Target, peptidyl-tRNA hydrolase from Sulfitobacter litoralis: MGDDVYRGFAHDLKTTIPAPSSAQVEGHIGDDLRLYSILRTDITMSQGKANAQCGHAYVAAAIGALGTPEGDAYARLIPGTKICLDGGSLQKMQLLIEQLSLQGIPCFPIIDRDHVELPDFDGSPILTAIGLGPFTRADTPRALRKLKLFKGLQA

Starting design, an 88-residue minibinder: MADDEDDALEAIARIFLRALRKLAEQAIRDDSPESLRAFYNAGRSLYAFARDNLPPDALEYWYRQILALMDDVERRRRRRRRRRRRRR

In silico complex, binder last:
């Protein structure tokens, strides 16, 4: 049985798709950079679970942005500003992914799995959050500006 | 095999692919650094999603889809540049 989880060309994509235009662009990035987490809110999560999903989103976005001027600048912030927005339903989250992707904005959907917390978590893969950024206030996509701050889970 | 999860994960991957294909056409049409950067960013998002969430054979499938589309974009951009030069 061949158990090689990674093929050579998957490795090549990971190491050979550079961000040369981002790394080659001289940019002065202000200190108002922020990461965004868009939390799905049509499912029930404990506060701890929701915090963890947002954490996954922030880490994915930060790592995914390394090699760009904005991502590298954000990585040096202590602490870096993090915003959590209310993403609403699964359908609204999926539309958001498409809208941002069409604008060429990298986004990182967070899939939770192997977690049982009924009724919404039966161990199957489920979208919980989207990681985005970093962006300055001025460069924040309009789609994100339309979302409200996450205020807490509804009972 | 992740049969129960295919619909949810595949739906997201297909959202990314749909966007990537539209950006490919835009990159060919506009032939600009900005449109090409948008296309590459969308490809990186799809690859990252597949790497992080899909089993290895599905990752290989999406990787090949991305590479094939990148090659097609480069080939079609070169053809459009040659056509513009011949018309001058």
């Amino acid at each position: 049985m061949g158990d090689d989880v990674y093929r050579g060309f998957a490795h090549d994509l990971k190491t050979t798709i550079p961000a040369p235009s981002s790394a080659q662009v001289e940019g002065h990035i202000g200190d108002d950079l922020r990461l965004y987490s868009i939390l799905r809110t049509d499912i029930t999560m404990s506060q701890g679970k929701a915090n963890a999903q947002c954490g996954h989103a922030y880490v994915a976005a930060a790592i995914g942005a390394l090699g760009t001027p904005e991502g590298d600048a954000y990585a040096r912030l202590i602490p870096g500003t993090k915003i959590c927005l209310d993403g609403g339903s699964l359908q609204k989250m999926q539309l958001l992914i498409e809208q941002l992707s069409l604008q060429g904005i990298p986004c990182f959907p967070i899939i939770d799995r192997d977690h049982v917390e009924l009724p919404d978590f039966d161990g199957s893969p489920i979208l919980t959050a989207i990681g985005l950024g970093p962006f300055t206030r001025a460069d924040t996509p309009r789609a994100l500006r339309k979302l409200k701050l996450f205020k807490g889970l509804q009972a | 095999m992740a049969d129960d999860e295919d619909d949810a994960l595949e739906a997201i991957a297909r959202i990314f692919l749909r966007a990537l294909r539209k950006l490919a056409e835009q990159a060919i049409r506009d032939d600009s650094p900005e449109s090409l950067r948008a296309f590459y960013n969308a490809g990186r998002s799809l690859y990252a999603f597949a790497r992080d969430n899909l089993p290895p054979d599905a990752l290989e499938y999406w990787y090949r889809q991305i590479l094939a589309l990148m090659d097609d974009v480069e080939r079609r951009r070169r053809r459009r540049r040659r056509r513009r030069r011949r018309r001058r």

The site comprised a target helix bearing Gln94, Ile97, Glu98, Ser101 and Leu102, a largely nonpolar loop and strand from Gly104 to Ile111, and nearby Arg113, Pro125 and Leu127. Binder helices 1 and 2 covered this surface, while helices 2 and 3 reached target Phe9, Leu13 and their neighbors. All structures and binding effects were model predictions, and experiments might show otherwise.

Each step was compared with the template, the best design up to that point, and its edits were carried forward only where stated. Residues below belong to the binder unless assigned to the target.

With Ala11Tyr + Arg51Tyr, predicted association with the target deteriorated. On helix 1, Tyr11 rested against target Gln94, which alanine had only grazed. On helix 2, position 51 traded a marginal contact with target Lys14 for one with Asp3. Ile12 also lost target Pro109, suggesting that accommodating the new rings disturbed existing packing.

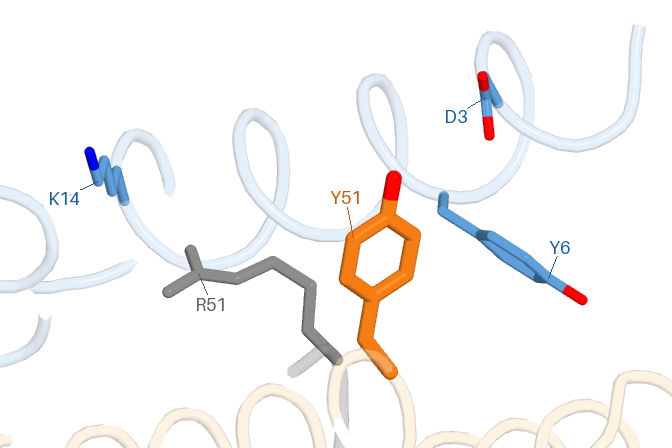
Arg51Tyr, with the old side chain in gray, the new one in orange, and target Asp3, Tyr6 and Lys14 in blue. Dashes in these pictures mark polar contacts in a single prediction; only those that persist from model to model count as bonds in the text.

Ala19Val + Arg44Thr made little difference to modelled complex formation. Val19, on helix 1, kept alanine's contacts with target Ser101 and Leu102 and added Glu98, while position 44, on helix 2, moved from target Ile17 to Tyr6. Arg37 and Tyr47 gained contacts, but Ile15 lost target Ile97, so the changes may have offset one another.

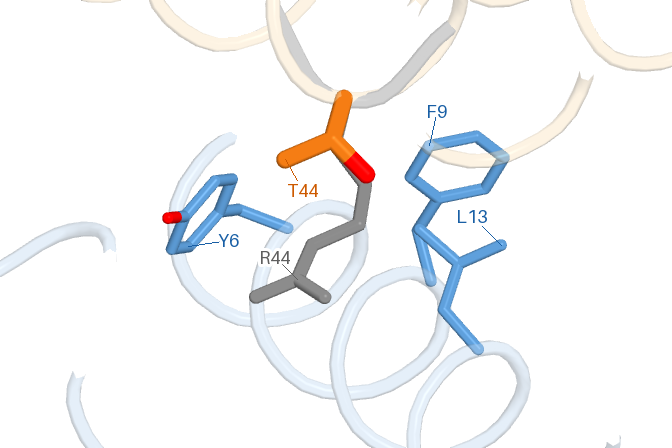
Arg44Thr near target Tyr6, Phe9 and Leu13, with the old binder superimposed on the new pose.

Leu9Glu + Glu60Leu gave essentially no change in predicted binding. Glu9, on helix 1, preserved leucine's packing against target Ile111 and Pro125 and added a salt bridge to Arg113. The binder shifted, however, and among other rearrangements Ile12 lost target Leu127, possibly cancelling any benefit. Position 60, on helix 3, made no lasting contact in either form.

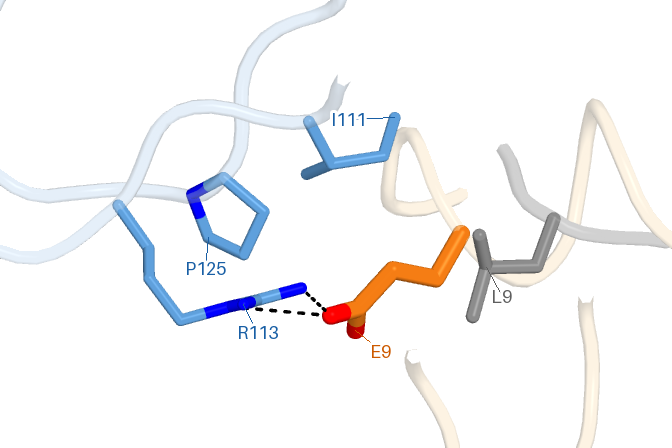
Leu9Glu beside target Ile111, Arg113 and Pro125.

Swapped into the template, Arg44Gln + Arg51Met left computed binding about the same. Position 44 exchanged target Ile17 for Leu13, and Met51 gave up a glancing contact with target Lys14. Neither arginine had formed a salt bridge with the target, which may explain why their charges were dispensable.

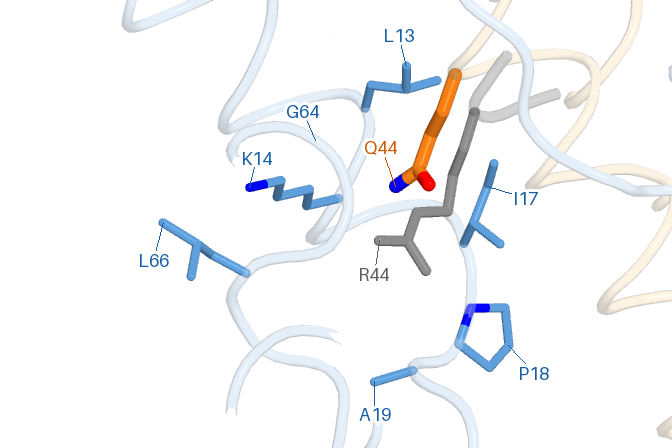
Arg44Gln with target residues including Leu13, Lys14 and Ile17.

Phe16Leu + Arg18Tyr + Arg37Tyr + Asn53Asp appeared to impair predicted binding severely, and the binder could not be placed reliably. In the template, Phe16 lay against target Ile97, Cys107 and Pro109, and Arg18 paired with target Glu98. Asn53 contacted target Ile111 and Arg113, whereas Arg37 was peripheral. Losing an aromatic ring and a salt bridge together was a plausible cause, but no edit was isolated.

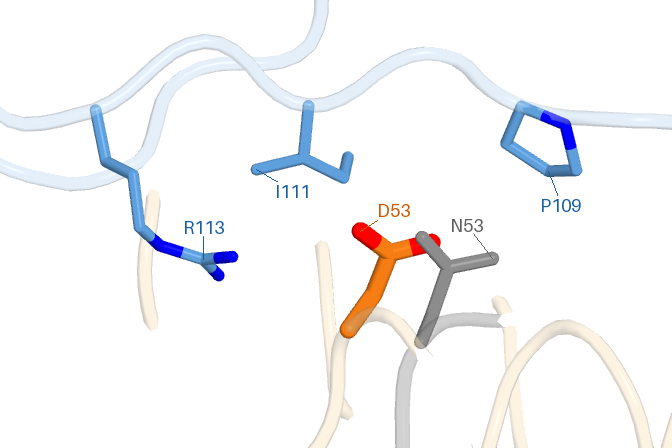
Asn53Asp with target Pro109, Ile111 and Arg113.

The modelled effect of Lys22Ile + Tyr47Asp on binding was roughly neutral. Ile22, on helix 1, covered target Leu102 as lysine had, consistent with a contact made through hydrocarbon rather than charge. Asp47, on helix 2, lost tyrosine's packing against target Leu13 and Lys14, suggesting that this patch contributed little.

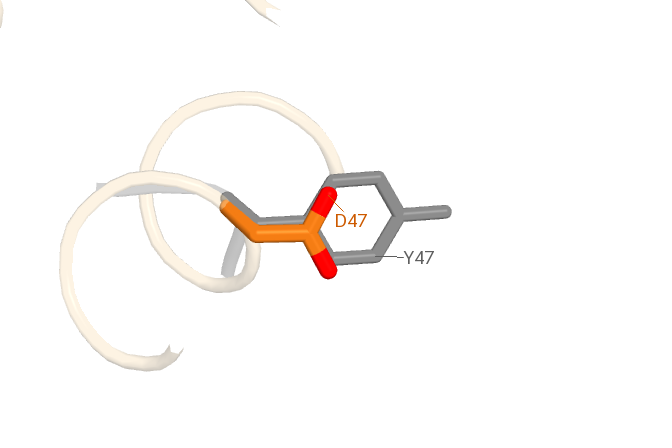
Tyr47Asp, with the old binder superimposed on the new pose and no target residue near enough to draw.

With Ala48Thr + Pro56Leu, predicted association held. The larger threonine turned a faint contact between helix 2 and target Phe108 into steady packing, without evident benefit. Position 56, on helix 3, had no stable target partner as either proline or leucine.

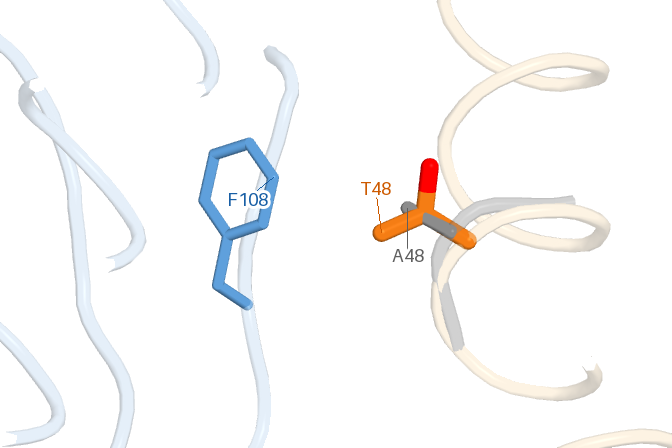
Ala48Thr beside target Phe108.

For Leu23Tyr + Ala42Phe + Arg51Ala + Pro56Phe, the computed consequence was a large loss in complex formation, with no dependable bound arrangement. Leu23, on helix 1, had rested on target Leu102, and Ala42, on helix 2, had just reached target Ser101. Because positions 51 and 56 tolerated other replacements, crowding by the rings at 23 or 42 seemed the likelier explanation.

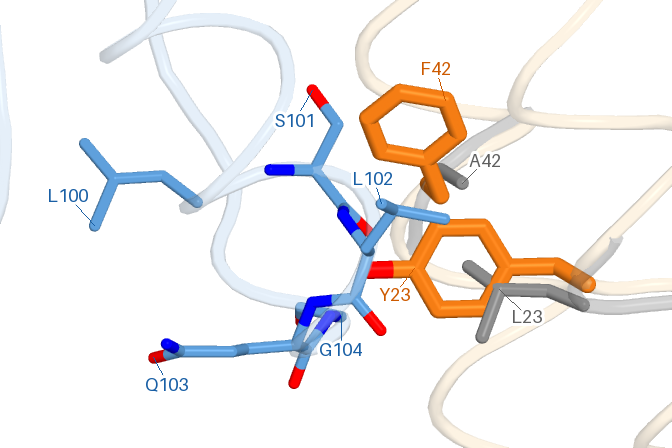
Leu23Tyr + Ala42Phe superimposed on the earlier pose, with target Leu100 through Gly104.

Phe16Met + Tyr63Arg gave a worse predicted binder. Met16 retained target Pro109 but lost Ile97 and Cys107, as might be expected when a flexible chain replaces a broad ring. On helix 3, Arg63 lost tyrosine's contacts with target Phe9 and Leu13. The hydrogen bond from Asn41 to the backbone of target Gly104 also disappeared. The cost could not be divided between the two edits.

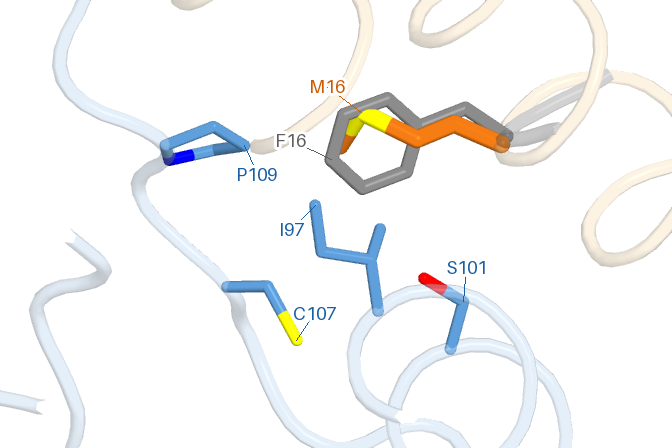
Phe16Met among target Ile97, Ser101, Cys107 and Pro109.

Introduced into the template, Glu5His + Pro56Gln did not appreciably alter modelled binding. Position 5, in the loop before helix 1, lost a slight contact with target Pro125. Gln56 brushed target Tyr6, and Leu59 settled against the same ring. Both edits seemed to affect only the margins of the interface.

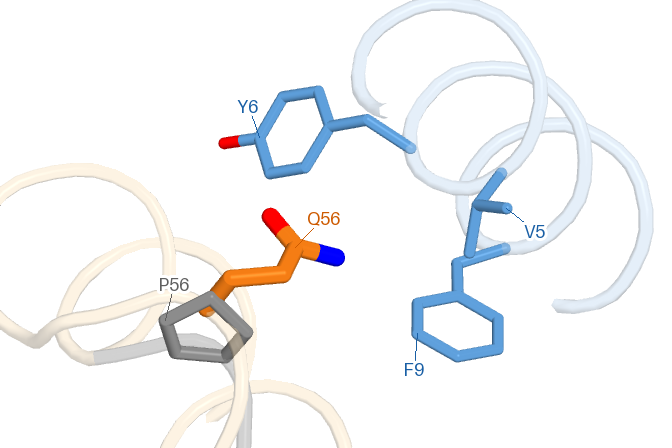
Pro56Gln near target Val5, Tyr6 and Phe9.

Arg18Tyr + Asn41Asp + Arg44Leu + Ala48Val appeared to weaken predicted binding. Position 18 exchanged its salt bridge with target Glu98 for packing against Leu102. Asp41 kept target Pro106 but lost the hydrogen bond to the Gly104 backbone, plausibly because a carboxylate lacks the amide's donor. Leu44 left target Ile17, Val48 met target Phe108, and in the shifted pose Ile12 and Leu23 both lost packing. Since positions 44 and 48 had tolerated other edits, the missing polar interactions were the stronger suspects.

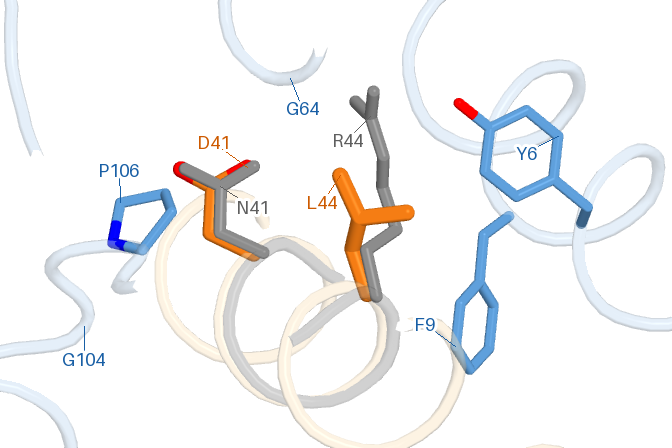
Arg44Leu + Asn41Asp near target Tyr6, Phe9, Gly104 and Pro106, with the old binder superimposed on the new pose.

The computed effect of Ala8Asp + Lys22Arg + Ala38Arg + Tyr63Leu on binding was favorable, and this design became the template. Ala8, early in helix 1, had scarcely reached target Pro125. Asp8 formed a salt bridge with target Arg40, hydrogen-bonded to the Leu127 backbone and lay against Leu90, Ile126 and Leu127. On helix 2, Arg38 extended along target Gln103 and Gly104, where alanine had made little contact. Arg22 kept target Leu102, while Leu63 lost tyrosine's packing. The gain probably came from enlarging one or both alanines, although neither edit was tested alone.

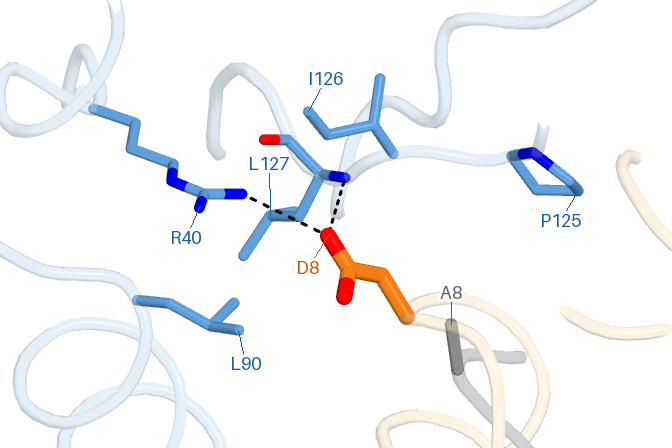
Ala8Asp with target Arg40, Leu90, Pro125, Ile126 and Leu127.

With Ile15Trp + Leu23Tyr, predicted association deteriorated sharply, leaving no trustworthy model of the complex. Both positions had faced the target helix, Ile15 at target Gln94 and Glu98 and Leu23 at target Leu102. Closely packed helices may have left too little room for large rings. Leu23Tyr had now featured in two severe losses, though always alongside another bulky replacement.

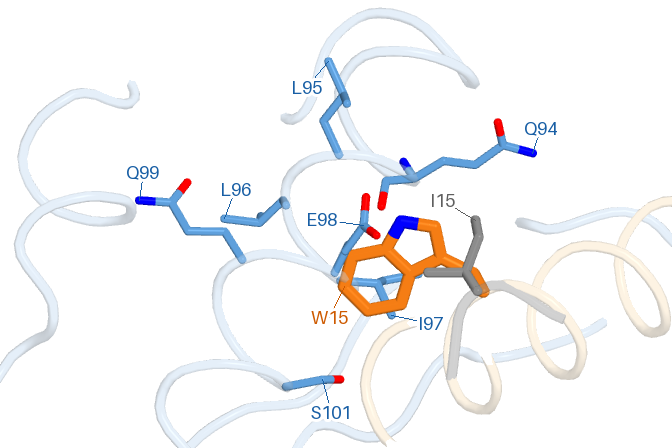
Ile15Trp superimposed on the earlier pose, with target residues including Gln94, Ile97 and Glu98.

For Ile12Leu + Arg18Leu + Arg22Gln + Phe49Ile, the result was a large loss in modelled complex formation, and the binder's position became uncertain. Ile12 had fitted among target Ile97, Pro109 and Leu127, and Phe49, on helix 2, had covered target Pro109 and Ile111. The step also removed the positive partner of target Glu98 and changed a side chain facing target Leu102. Positions 12 and 49 remained hydrophobic, so altered shape, the lost salt bridge or both may have been responsible.

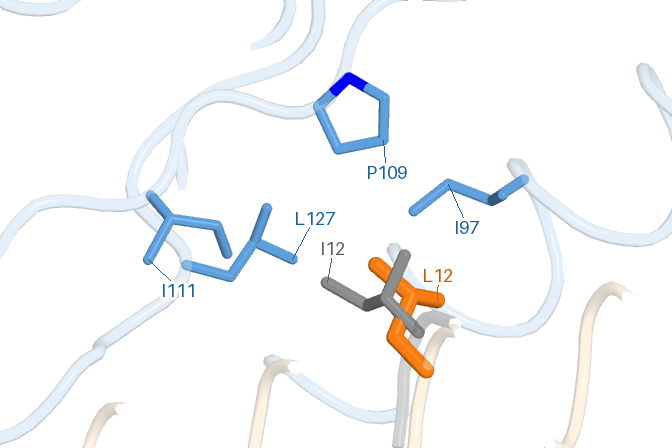
Ile12Leu superimposed on the earlier pose, with target Ile97, Pro109, Ile111 and Leu127.

Asp8Glu + Ile15Thr + Arg22Ser + Ala42Ser produced a poorer binder in the predictions. The longer Glu8 kept both of aspartate's polar interactions but no longer packed against target Ile126 and Leu127. Thr15 exchanged target Gln94 for Ile97, the short Ser22 hardly reached target Leu102, and position 42 stayed marginal. Although Glu5 gained target Ser124 and Pro125, Ile12 lost target Ile97 and Pro109. Reduced nonpolar packing was a likely cause.

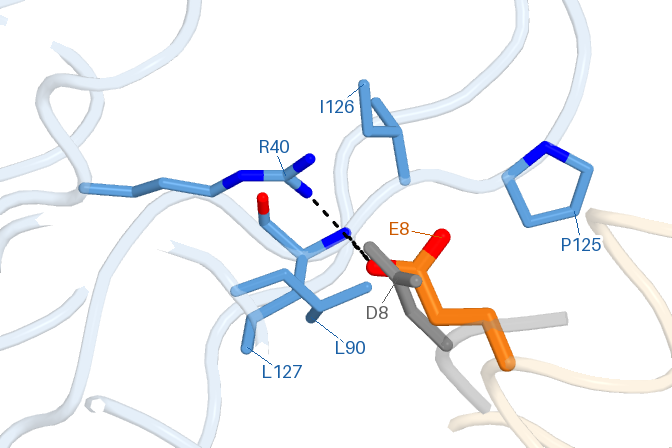
Asp8Glu near target Arg40, Leu90 and Leu127, with the old binder superimposed on the new pose.

Placed in the template, Ile15Leu + Arg37Met impaired computed binding. Leu15 touched target Gln94 and Glu98 just as isoleucine had. Arg37, on helix 2, hydrogen-bonded to the backbone of target Gly104 in this template, whereas methionine, with no side-chain donor, made no persistent contact. Asp8 also lost target Arg40, Leu90 and Ile126, an indirect change that the contacts did not trace to either edit.

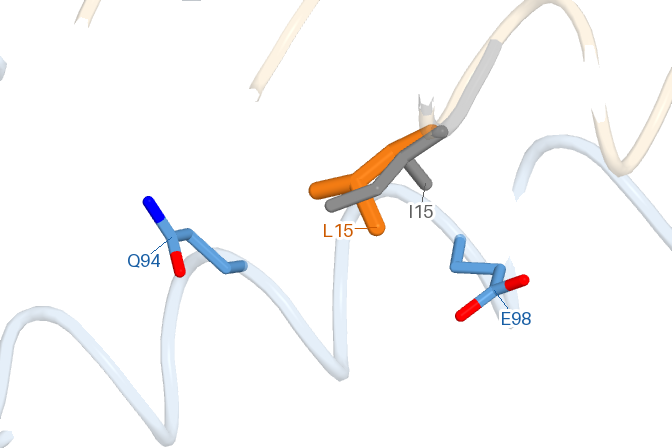
Ile15Leu near target Gln94 and Glu98, with the old binder superimposed on the new pose.

Asp8Ile + Arg38Val appeared to have little effect on predicted binding. Ile8 gave up aspartate's salt bridge and hydrogen bond and lay against target Leu90 and Pro125, while Val38 kept arginine's contacts with target Gln103 and Gly104. Charge therefore seemed inessential at these positions, with nonpolar packing perhaps compensating at position 8.

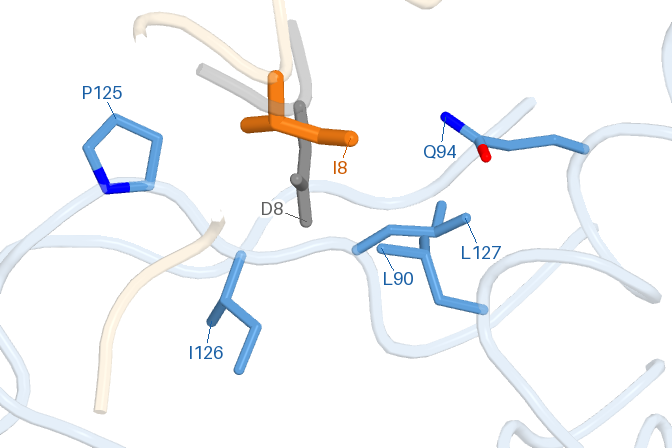
Asp8Ile near target Leu90, Pro125 and Leu127, with the old binder superimposed on the new pose.

The predicted effect of Leu9Asp + Ser45Asn on binding was favorable, and both edits entered the template. Asp9 retained leucine's contacts with target Ile111 and Pro125 and added a salt bridge to Arg113. On helix 2, Ser45 had bonded to the backbone of target Cys107 in the starting design but only skimmed it in the preceding template. The longer Asn45 restored that hydrogen bond and rested against target Pro106. Either edit may have helped, although a similar salt bridge from Glu9 had earlier come with a shifted pose and no net gain.

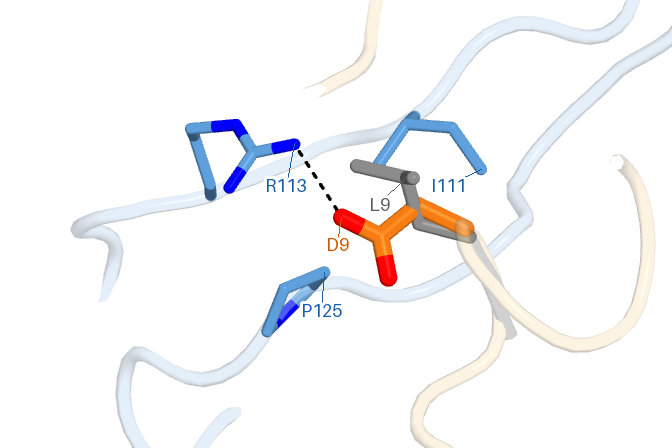
Leu9Asp near target Ile111, Arg113 and Pro125, with the old binder superimposed on the new pose.

The best design overall carried Ala8Asp + Leu9Asp + Lys22Arg + Ala38Arg + Ser45Asn + Tyr63Leu and was predicted to bind better than the starting design. Its interface was modelled with confidence and included helix 3, where Leu63 and Leu67 now met target Val5.

Final sequence: MADDEDDDDEAIARIFLRALRRLAEQAIRDDSPESLRRFYNAGRNLYAFARDNLPPDALEYWLRQILALMDDVERRRRRRRRRRRRRR

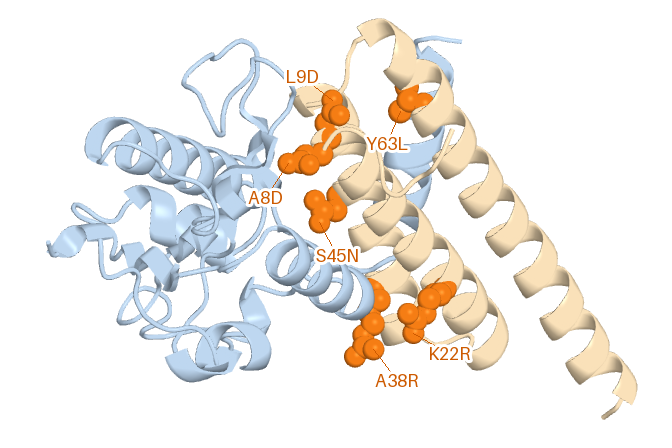
The final complex, with the target in pale blue, the binder in pale orange and side chains that differ from the start as orange spheres.

Taken together, the predictions favored a closely fitted hydrophobic center, with Ile12, Phe16 and Phe49 over target Ile97, Pro109 and Ile111. Along the target helix, they favored aliphatic residues at 15, 19 and 23, enough hydrocarbon at 22 to reach target Leu102, and arginine at 18 opposite target Glu98. Asparagines at 41 and 45 suited the backbone of target Gly104 and Cys107, as arginine at 37 could at target Gly104. At the rim, aspartates at 8 and 9 complemented target Arg40 and Arg113, although isoleucine at 8 with valine at 38 served about as well as aspartate with arginine. Positions 44, 47, 48, 56 and 60 accepted some substitutions without benefit. Because edits always came in groups, individual preferences remained inferences, but the predictions argued against large aromatics at 15, 23 and 42, removal of the rings at 16 and 49, and loss of the polar interactions at 18, 37 and 41.